# Mutating a nanobody against a ribbon-helix-helix protein

The target is a ribbon-helix-helix domain-containing protein from Alphaproteobacteria. The site spans its helices and nearby loops, mixing hydrophobic and charged side chains.

Target sequence: MGGRPRPDGHDRAVSEPQKRSVKIAGHATSVTLEPEFWECLREMAAERGQSVNQMVAEIDCTREANLSSAIRVFVVNELKKKAAG

Starting binder, a 122-residue nanobody: QVQLQESGGGLVQPGGSLRLSCAASGFTIEDHISSWVRQAPGEGREWVSSIFSSGSMPYYDDSVKGRFTIARDNVKNTLYLLMDSLKSDDTAVYYCTTIHLRRDRVAFDPVWGQGTQVTVSS

This is the structural model for those sequences.
């Protein structure tokens, strides 16, 4: 029932959050983010010479909210900085 | 040729409303992270709001939350900023700006419009 393929064949999930496992200090943590956030995070990590795991570990270390929310806030704040120039 | 053109600015009384438009040409705005940024006289640029291509998730600066609404019309290839309950502090030149989303990466090389003046005057 839930989660089964739709009989009409329509694809409606292009913007759906994607769940991925991220390793933090040897501990696997599940993170769910929309595709753009994964892409922004990857590019922001690359700009700093870091892996996504390294960047997420730093965010996790300082967060006050759940990890996915903290990552979204981080990405938005970085985009704010780029907009302010 | 990539271009953004803002319009809809003007003079308005405190408590009034305005709708800003940002028409995109030469590219598909849906494929970009789109933002409004403002600059008051003698101030630096201040981020106002962003909308991401997927999920249509709007983000707002705390100073405008609950008063401003960002929206995107993919058919008209246009970004909007609906501004309600305007205050004198909202007086600024408003720019739209976009960050290109490639299928394999985000390019942090923003496209900027020329700006539209919003003046809130008692």
């Amino acid at each position: 029932m839930g989660g089964r393929p739709r009989p009409d064949g329509h694809d409606r999930a292009v913007s759906e959050p994607q769940k991925r496992s991220v390793k933090i200090a040897g501990h696997a943590t599940s993170v769910t983010l929309e595709p753009e956030f994964w892409e922004c995070l990857r590019e922001m990590a690359a700009e700093r010479g870091q892996s996504v795991n390294q960047m997420v570990a730093e965010i996790d270390c300082t967060r006050e909210a759940n990890l996915s929310s903290a990552i979204r806030v981080f990405v938005v704040n970085e985009l704010k900085k780029k907009a302010a120039g | 040729q990539v271009q953004l053109q803002e319009s809809g600015g003007g003079l308005v009384q405190p408590g009034g409303s305005l709708r800003l438009s940002c028409a995109a040409s030469g590219f598909t705005i849906e494929d970009h992270i789109s933002s409004w940024v403002r600059q008051a006289p003698g101030e630096g640029r201040e981020w106002v709001s962003s909308i991401f291509s997927s999920g249509s998730m709007p983000y707002y600066d705390d100073s405008v939350k609950g008063r401003f609404t960002i929206a995107r019309d993919n058919v008209k290839n246009t970004l909007y900023l609906l501004m309600d309950s305007l205050k004198s502090d909202d007086t600024a030149v408003y720019y739209c700006t976009t960050i290109h989303l490639r299928r394999d990466r985000v390019a942090f090389d923003p496209v900027w419009g020329q700006g539209t003046q919003v003046t809130v005057s008692s």

Every structure and binding outcome here is computed, not measured. Numbering runs sequentially along each chain instead of following an antibody scheme.

Of the nanobody's three binding loops, CDR2 starts against target Glu36 and Phe37, while CDR3 reaches target Glu43 and Met44. Mutations are always in the binder, and each trial is compared with the template, the best design so far.

## The CDR loops and the helical face

Trial 1 changes CDR2's Phe52, which rests on target Glu36, Phe37 and Leu79. Is Phe52→Trp harmful or helpful to the complex?

Prediction: Harmful. The binder cannot be placed reliably, so the template stays. The larger ring may not fit with the surrounding loops as they are.

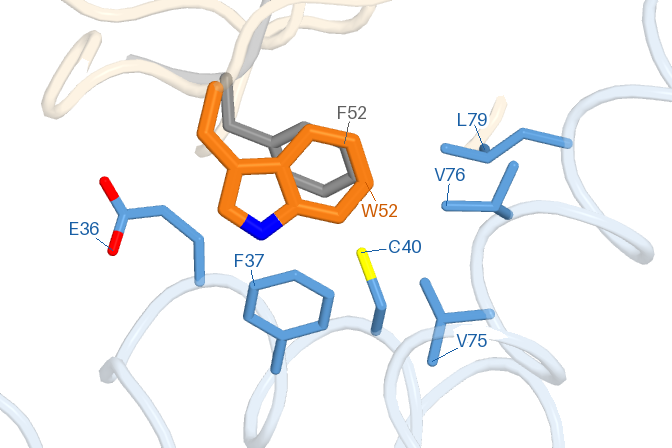
Phe52→Trp near target Glu36, Phe37 and Leu79, with the old side chain gray, the new one orange and target residues blue. These views use one predicted model apiece and draw its polar contacts as dashes; the description keeps to bonds found in a majority of the models.

In trial 2, CDR1's Ser34 has no lasting target contact. True or false: Ser34→Asn would boost affinity?

Prediction: False; affinity stays about level. Asparagine makes no lasting contact either, and binder Ser54 loses a hydrogen bond to target Glu36 at no evident cost. Ser34 stays.

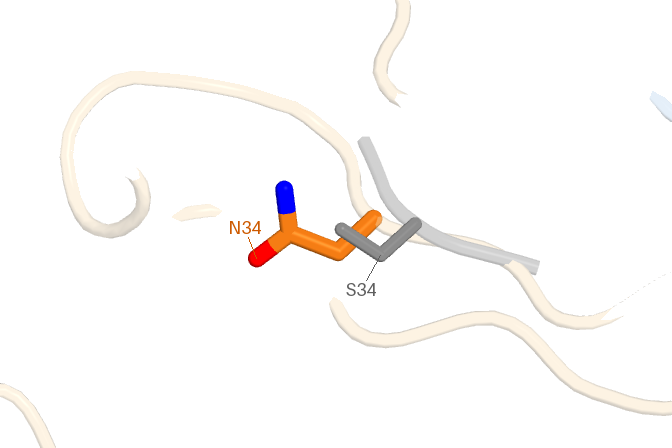
Ser34→Asn, with no target residue close enough to draw.

Trial 3 concerns CDR3's Val106, which grazes target Glu43. Does Val106→Pro leave binding better or worse?

Prediction: Neither; binding looks about equal. Proline has no firm target contact. Binder Phe52 picks up target Val75 while binder Met57 leaves target Phe37, perhaps an even trade. The template stands.

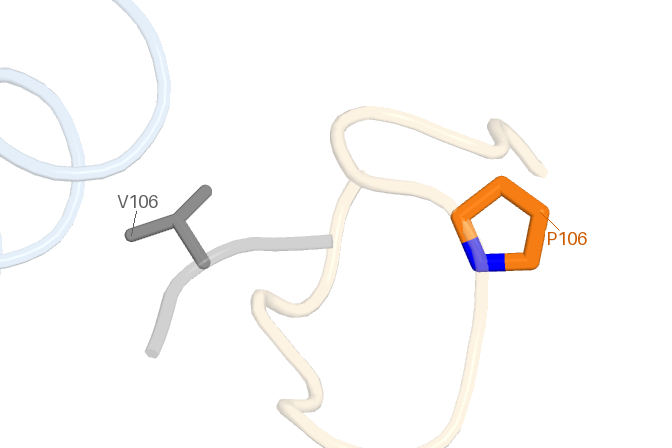
Val106→Pro, with the old binder laid onto the new pose and no target residue within drawing range.

Trial 4 combines Ser53→Asn, Ser54→Lys, Tyr59→Leu and Ile99→Glu. Both serines hydrogen-bond to target Glu36, Tyr59 lies on target Phe37 and Val76, and Ile99 brushes target Leu79. Does this variant weaken or strengthen the association?

Prediction: Weakens it. No dependable pose emerges, and the set is dropped. Losing the small hydroxyls beside Glu36 or putting a charge near Leu79 could be responsible.

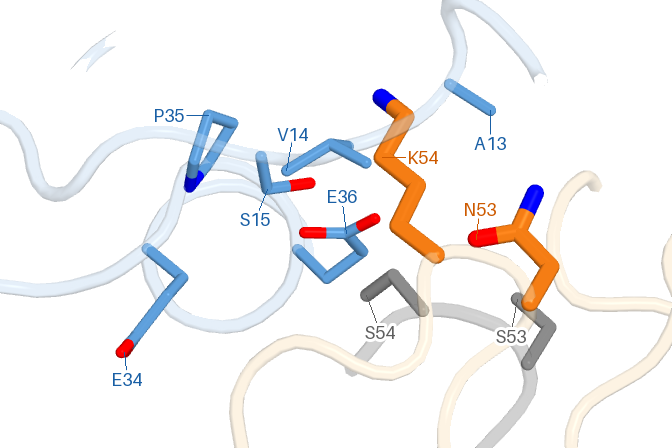
Ser53→Asn and Ser54→Lys near target Ser15, Glu34 and Glu36.

Trial 5 brings together Phe52→Trp, Val106→Pro, Phe108→Leu and Pro110→Leu. Phe52 sits on target Glu36, Phe37 and Leu79, and Phe108 on target Glu43, Met44, Glu47, Leu79 and Lys82. Val106 skims target Glu43, and Pro110 has no regular partner. Is binding weaker or stronger?

Prediction: Much stronger, and this becomes the template. The pose shifts, setting Trp52 against target Glu34, Phe37 and Arg72, and Leu108 against target Cys40, Glu43, Met44 and Lys82. Pro106 and Leu110 make little contact. Binder Ile33 settles onto target Glu36 and Phe37, and binder Ser54 moves its hydrogen bonding from target Glu36 to Glu34.

Alone, Trp52 is harmful and Pro106 neutral, so context matters. Perhaps the smaller residue at 108 permits a pose that accommodates tryptophan, but this trial cannot assign credit.

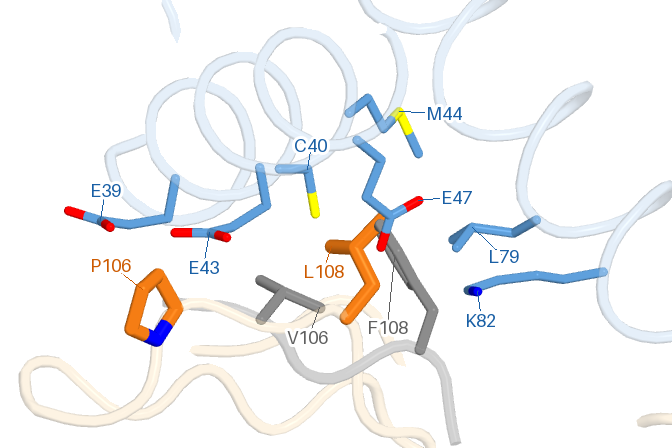
Phe108→Leu and Val106→Pro, with target Cys40, Glu43, Met44 and Lys82.

Trial 6 turns to CDR3's Ala107, whose backbone hydrogen-bonds to target Glu43. Is Ala107→Gly harmful or helpful?

Prediction: Helpful, and Gly107 is carried forward. The same bond persists, so the contacts do not explain the gain. Glycine's backbone freedom may let the loop hold it with less strain.

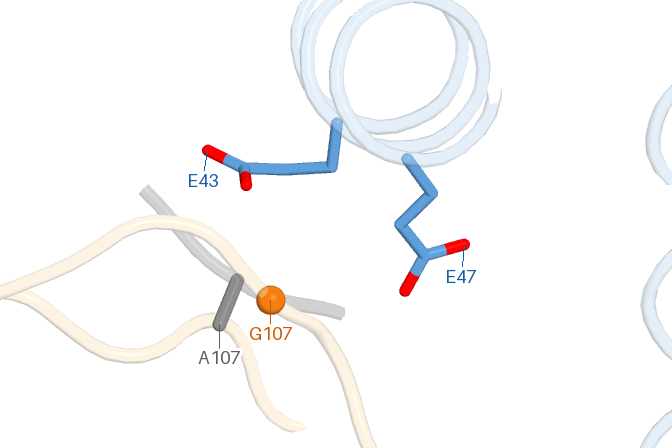
Ala107→Gly beside target Glu43 and Glu47.

## Around the target's N-terminal loop

In trial 7, CDR1's Asp31 only grazes target Arg12, Ala13 and Glu36. True or false: Asp31→Gln would raise affinity?

Prediction: True, affinity goes up, and Gln31 joins the template. It hydrogen-bonds to target Arg6, lies against Asp11 and Arg12, and forms backbone-mediated bonds with Arg12. Binder Thr28 also gains a hydrogen bond to target Asp11. A longer, neutral amide probably reaches this loop without being repelled by nearby acids.

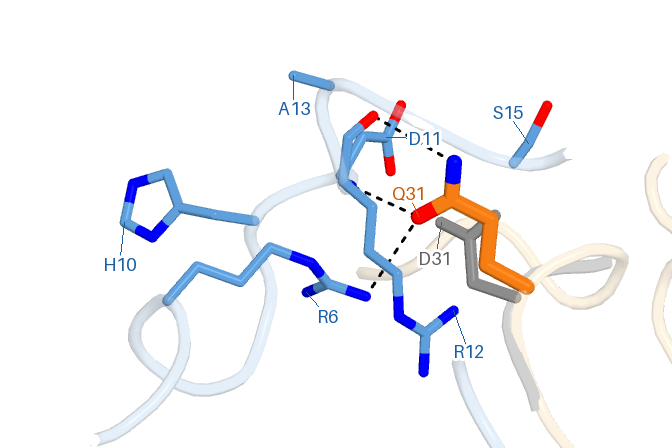
Asp31→Gln among target Arg6, Asp11 and Arg12.

Trial 8 changes CDR3's Leu101, which leans on target Glu39 and Glu43. Is binding better or worse with Leu101→Pro?

Prediction: Neither; it looks about equal. Proline keeps both partners, suggesting that leucine's length is not essential. Binder Pro106 gains contact with target Ala46 and Glu47 without clear benefit, and Leu101 stays.

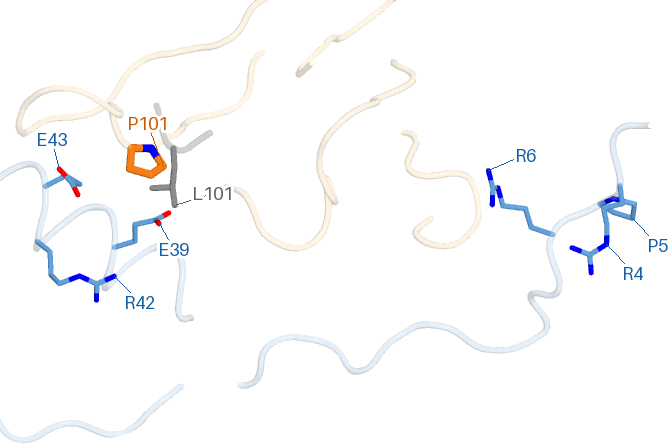
Leu101→Pro near target Arg6, Glu39 and Glu43.

## The acidic patch and hydrophobic center

Trial 9 makes Ser54→Asp, Ile99→Pro, Arg102→Lys and Leu110→Phe. Ser54 hydrogen-bonds to target Glu34, Ile99 touches target Leu79, Arg102 sits near target Lys82, and Leu110 now rests on target Lys82 and Ala83. Does the set weaken or strengthen the association?

Prediction: Weakens it greatly. It yields no reliable pose and is discarded. Aspartate may repel Glu34 and proline may distort CDR3's base, though neither is tested alone.

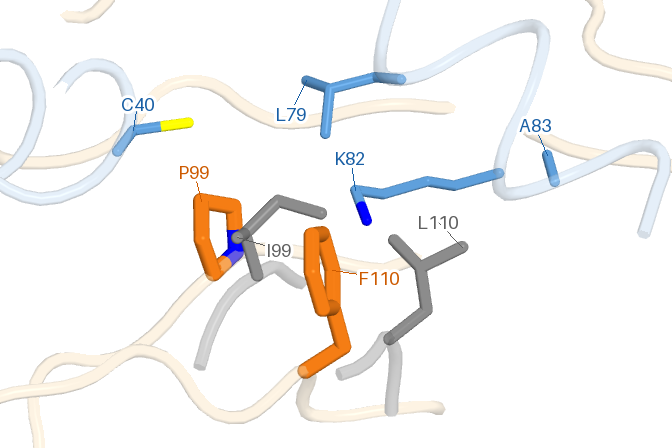
Leu110→Phe and Ile99→Pro near target Leu79, Lys82 and Ala83.

Trial 10 applies Glu30→Asp, Ser53→Arg, Leu101→Ile and Gly107→Leu. Glu30 brushes target Glu36, while Ser53 hydrogen-bonds to it and to target Ser15's backbone. Leu101 contacts target Glu39 and Glu43, and Gly107's backbone bonds to the latter. Weaker or stronger?

Prediction: Far weaker, so the template holds. The binder's placement becomes uncertain. Bulky side chains at 53 and 107 plausibly crowd places where the backbone comes close to the target.

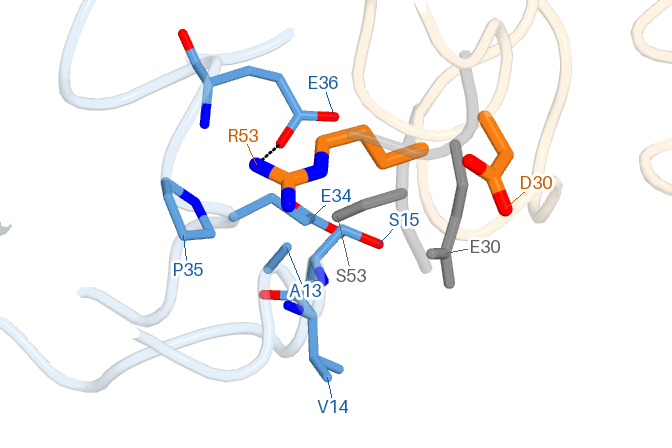
Ser53→Arg and Glu30→Asp near target Ser15, Glu34 and Glu36.

Trial 11 changes CDR2's Ser50, in faint contact with target Val76. Does Ser50→Met harm or help the complex?

Prediction: It harms it, and serine stays. Methionine does press against Val76, but binder Trp52 leaves target Arg72 and binder Leu108 loses its backbone bond to target Lys82. The added bulk may nudge more useful contacts apart.

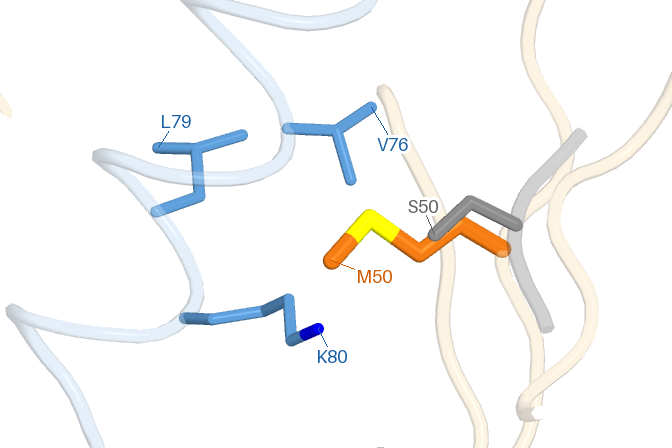
Ser50→Met facing target Val76, Leu79 and Lys80.

In trial 12, CDR2's Ser56 just reaches target Glu34. True or false: Ser56→Phe would boost affinity?

Prediction: False; affinity stays roughly level. The ring merely skims target Glu34 and Arg72, apparently finding no pocket to fill. It is not kept.

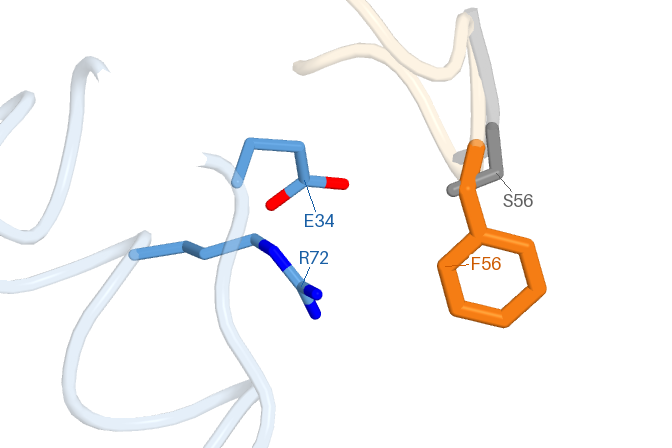
Ser56→Phe beside target Glu34 and Arg72.

Trial 13 combines Thr28→His, Ile33→Asn, Leu108→Tyr and Leu110→Tyr. Thr28 bonds to target Asp11, and Ile33 covers target Glu36, Phe37 and Leu79. Leu108 nestles against target Cys40, Glu43 and Met44, and Leu110 against target Lys82 and Ala83. Does this bind better or worse than the template?

Prediction: Far worse, and the set is dropped. With no trustworthy pose, the cause is unclear. Asparagine may suit the hydrophobic surface poorly, and the tyrosines may be too large.

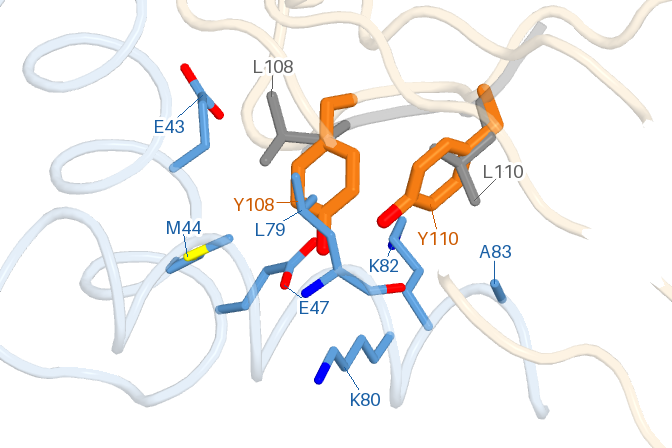
Leu108→Tyr and Leu110→Tyr laid onto the earlier design's pose, near target Met44, Lys82 and Ala83.

Trial 14 makes Ile33→Val, Met57→Thr, Tyr59→Arg and Leu108→Phe. Ile33 and Leu108 sit as just described, Met57 grazes target Ser69 and Arg72, and Tyr59 lies on target Val76 and Lys80, hydrogen-bonding to the lysine. Does the association weaken or strengthen?

Prediction: It weakens sharply, with no convincing placement, and the template stays. Arginine could repel Lys80, while valine and phenylalanine could upset the hydrophobic fit.

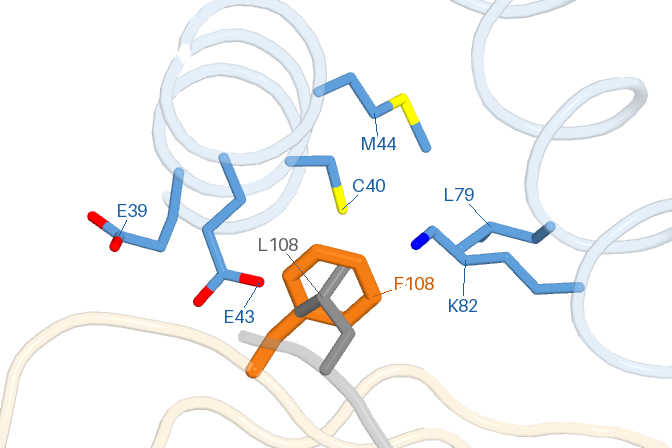
Leu108→Phe among target Cys40, Glu43, Met44 and Lys82.

## Charged neighbors and the Phe37 surface

Trial 15 changes CDR3's Arg102, whose positive charge lies near that of target Lys82. Weaker or stronger: the binder with Arg102→Pro?

Prediction: Weaker, so arginine stays. The like-charge pairing disappears, proline finds no stable partner, and binder Leu108 gains packing against target Lys82. These contacts do not explain the loss; proline may constrain the loop unfavorably.

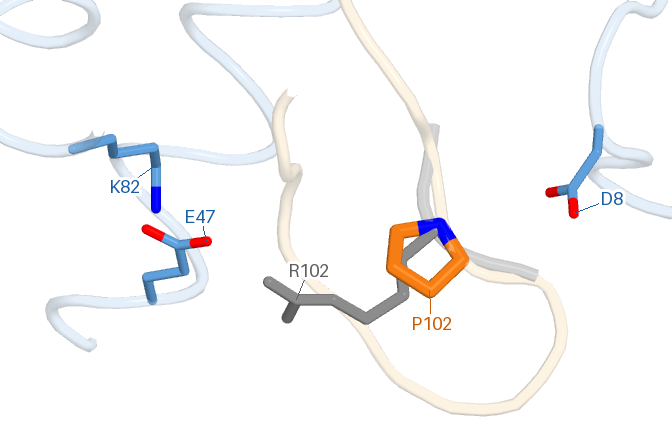
Arg102→Pro with target Asp8, Glu47 and Lys82.

Trial 16 applies Gln31→Lys, Ser53→Lys, Tyr59→Met and Arg105→Tyr. Gln31 hydrogen-bonds to target Arg6 and Arg12, Ser53 to target Ser15 and Glu36, and Tyr59 to target Lys80. Arg105 brushes target Arg4. Is the combination harmful or helpful?

Prediction: Very harmful, and it is discarded. Of those bonds, only position 53's backbone link to Glu36 survives. Met59 lies on target Arg72, Val73 and Val76, Tyr105 has no lasting contact, and binder Trp47 slips off target Leu79 and Ala83. The broken polar network is a likely cause.

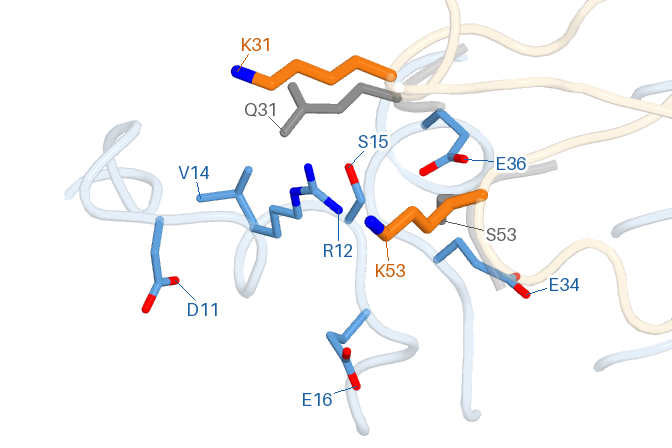
Ser53→Lys and Gln31→Lys near target Arg12, Ser15 and Glu36.

In trial 17, binder Trp52 spans target Glu34, Phe37 and Arg72. True or false: Trp52→Phe would increase affinity?

Prediction: False; affinity goes down, and tryptophan stays. Phenylalanine touches target Phe37 and Val76. Despite some new contacts elsewhere, binder Thr28 loses target Asp11, and binder Trp47 loses target Leu79 and Ala83. The preference is the reverse of trial 1, suggesting that the larger ring pays off in the remodelled interface.

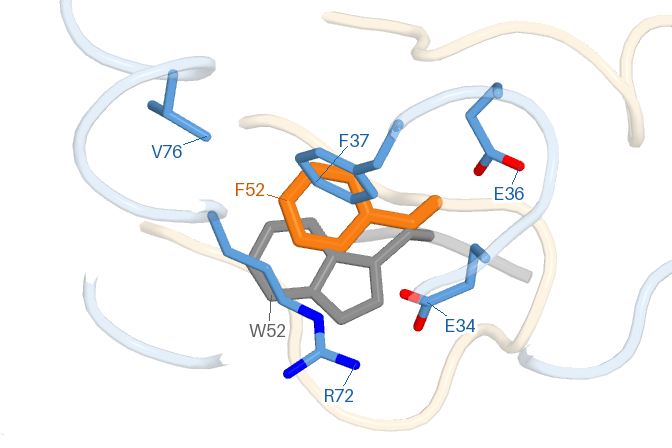
Trp52→Phe among target Glu34, Phe37, Arg72 and Val76.

Trial 18 changes binder Gly107, bonded through its backbone to target Glu43. Does Gly107→Asp leave binding better or worse?

Prediction: Far worse, and glycine stays. The pose shifts and that bond disappears, as do those from binder Thr28 to target Asp11 and binder Leu108 to target Lys82. Aspartate probably repels Glu43 and, like alanine, restricts the backbone.

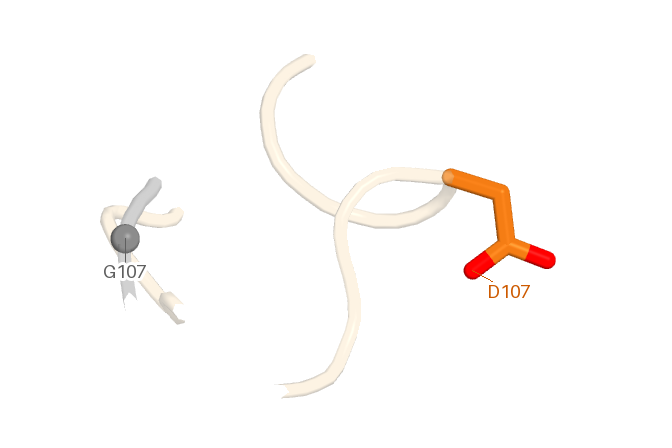
Gly107→Asp, with the old binder laid onto the new pose and no target residue near enough to show.

## What this target wants from a binder

The best design comes from trial 7 and is predicted to bind far better than the start. It carries Asp31→Gln, Phe52→Trp, Val106→Pro, Ala107→Gly, Phe108→Leu and Pro110→Leu.

Final sequence: QVQLQESGGGLVQPGGSLRLSCAASGFTIEQHISSWVRQAPGEGREWVSSIWSSGSMPYYDDSVKGRFTIARDNVKNTLYLLMDSLKSDDTAVYYCTTIHLRRDRPGLDLVWGQGTQVTVSS

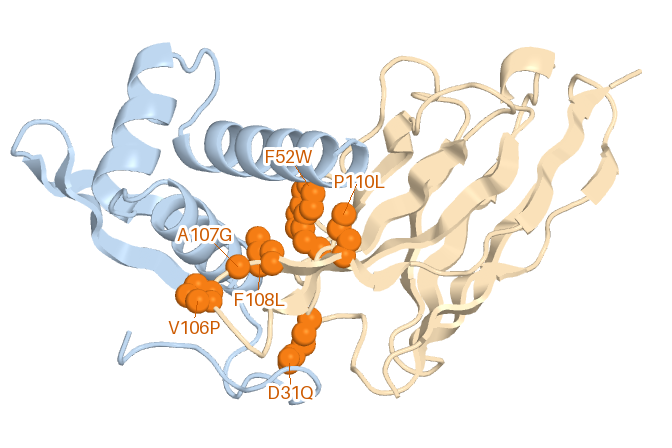
The final complex, with the target pale blue, the binder pale orange and side chains that differ from the start as orange spheres.

The predictions favor a hydrophobic center: binder Ile33 and Trp52 on target Phe37, binder Trp47 and Ile99 on target Leu79, binder Tyr59 on target Val76 and Lys80, and binder Leu108 on target Cys40 and Met44. Tryptophan at 52 is favored only alongside the other mutations.

Around that center, they favor neutral hydrogen-bonding residues: Gln31 for the target's N-terminal loop, small serines at 53 and 54 for target Glu36 and Glu34, and glycine at 107 for a backbone bond to target Glu43.

They disfavor aspartate at 107, methionine at 50 and proline at 102. Bulk at 53 and replacements for Tyr59 also look risky, although that evidence comes only from combined mutations.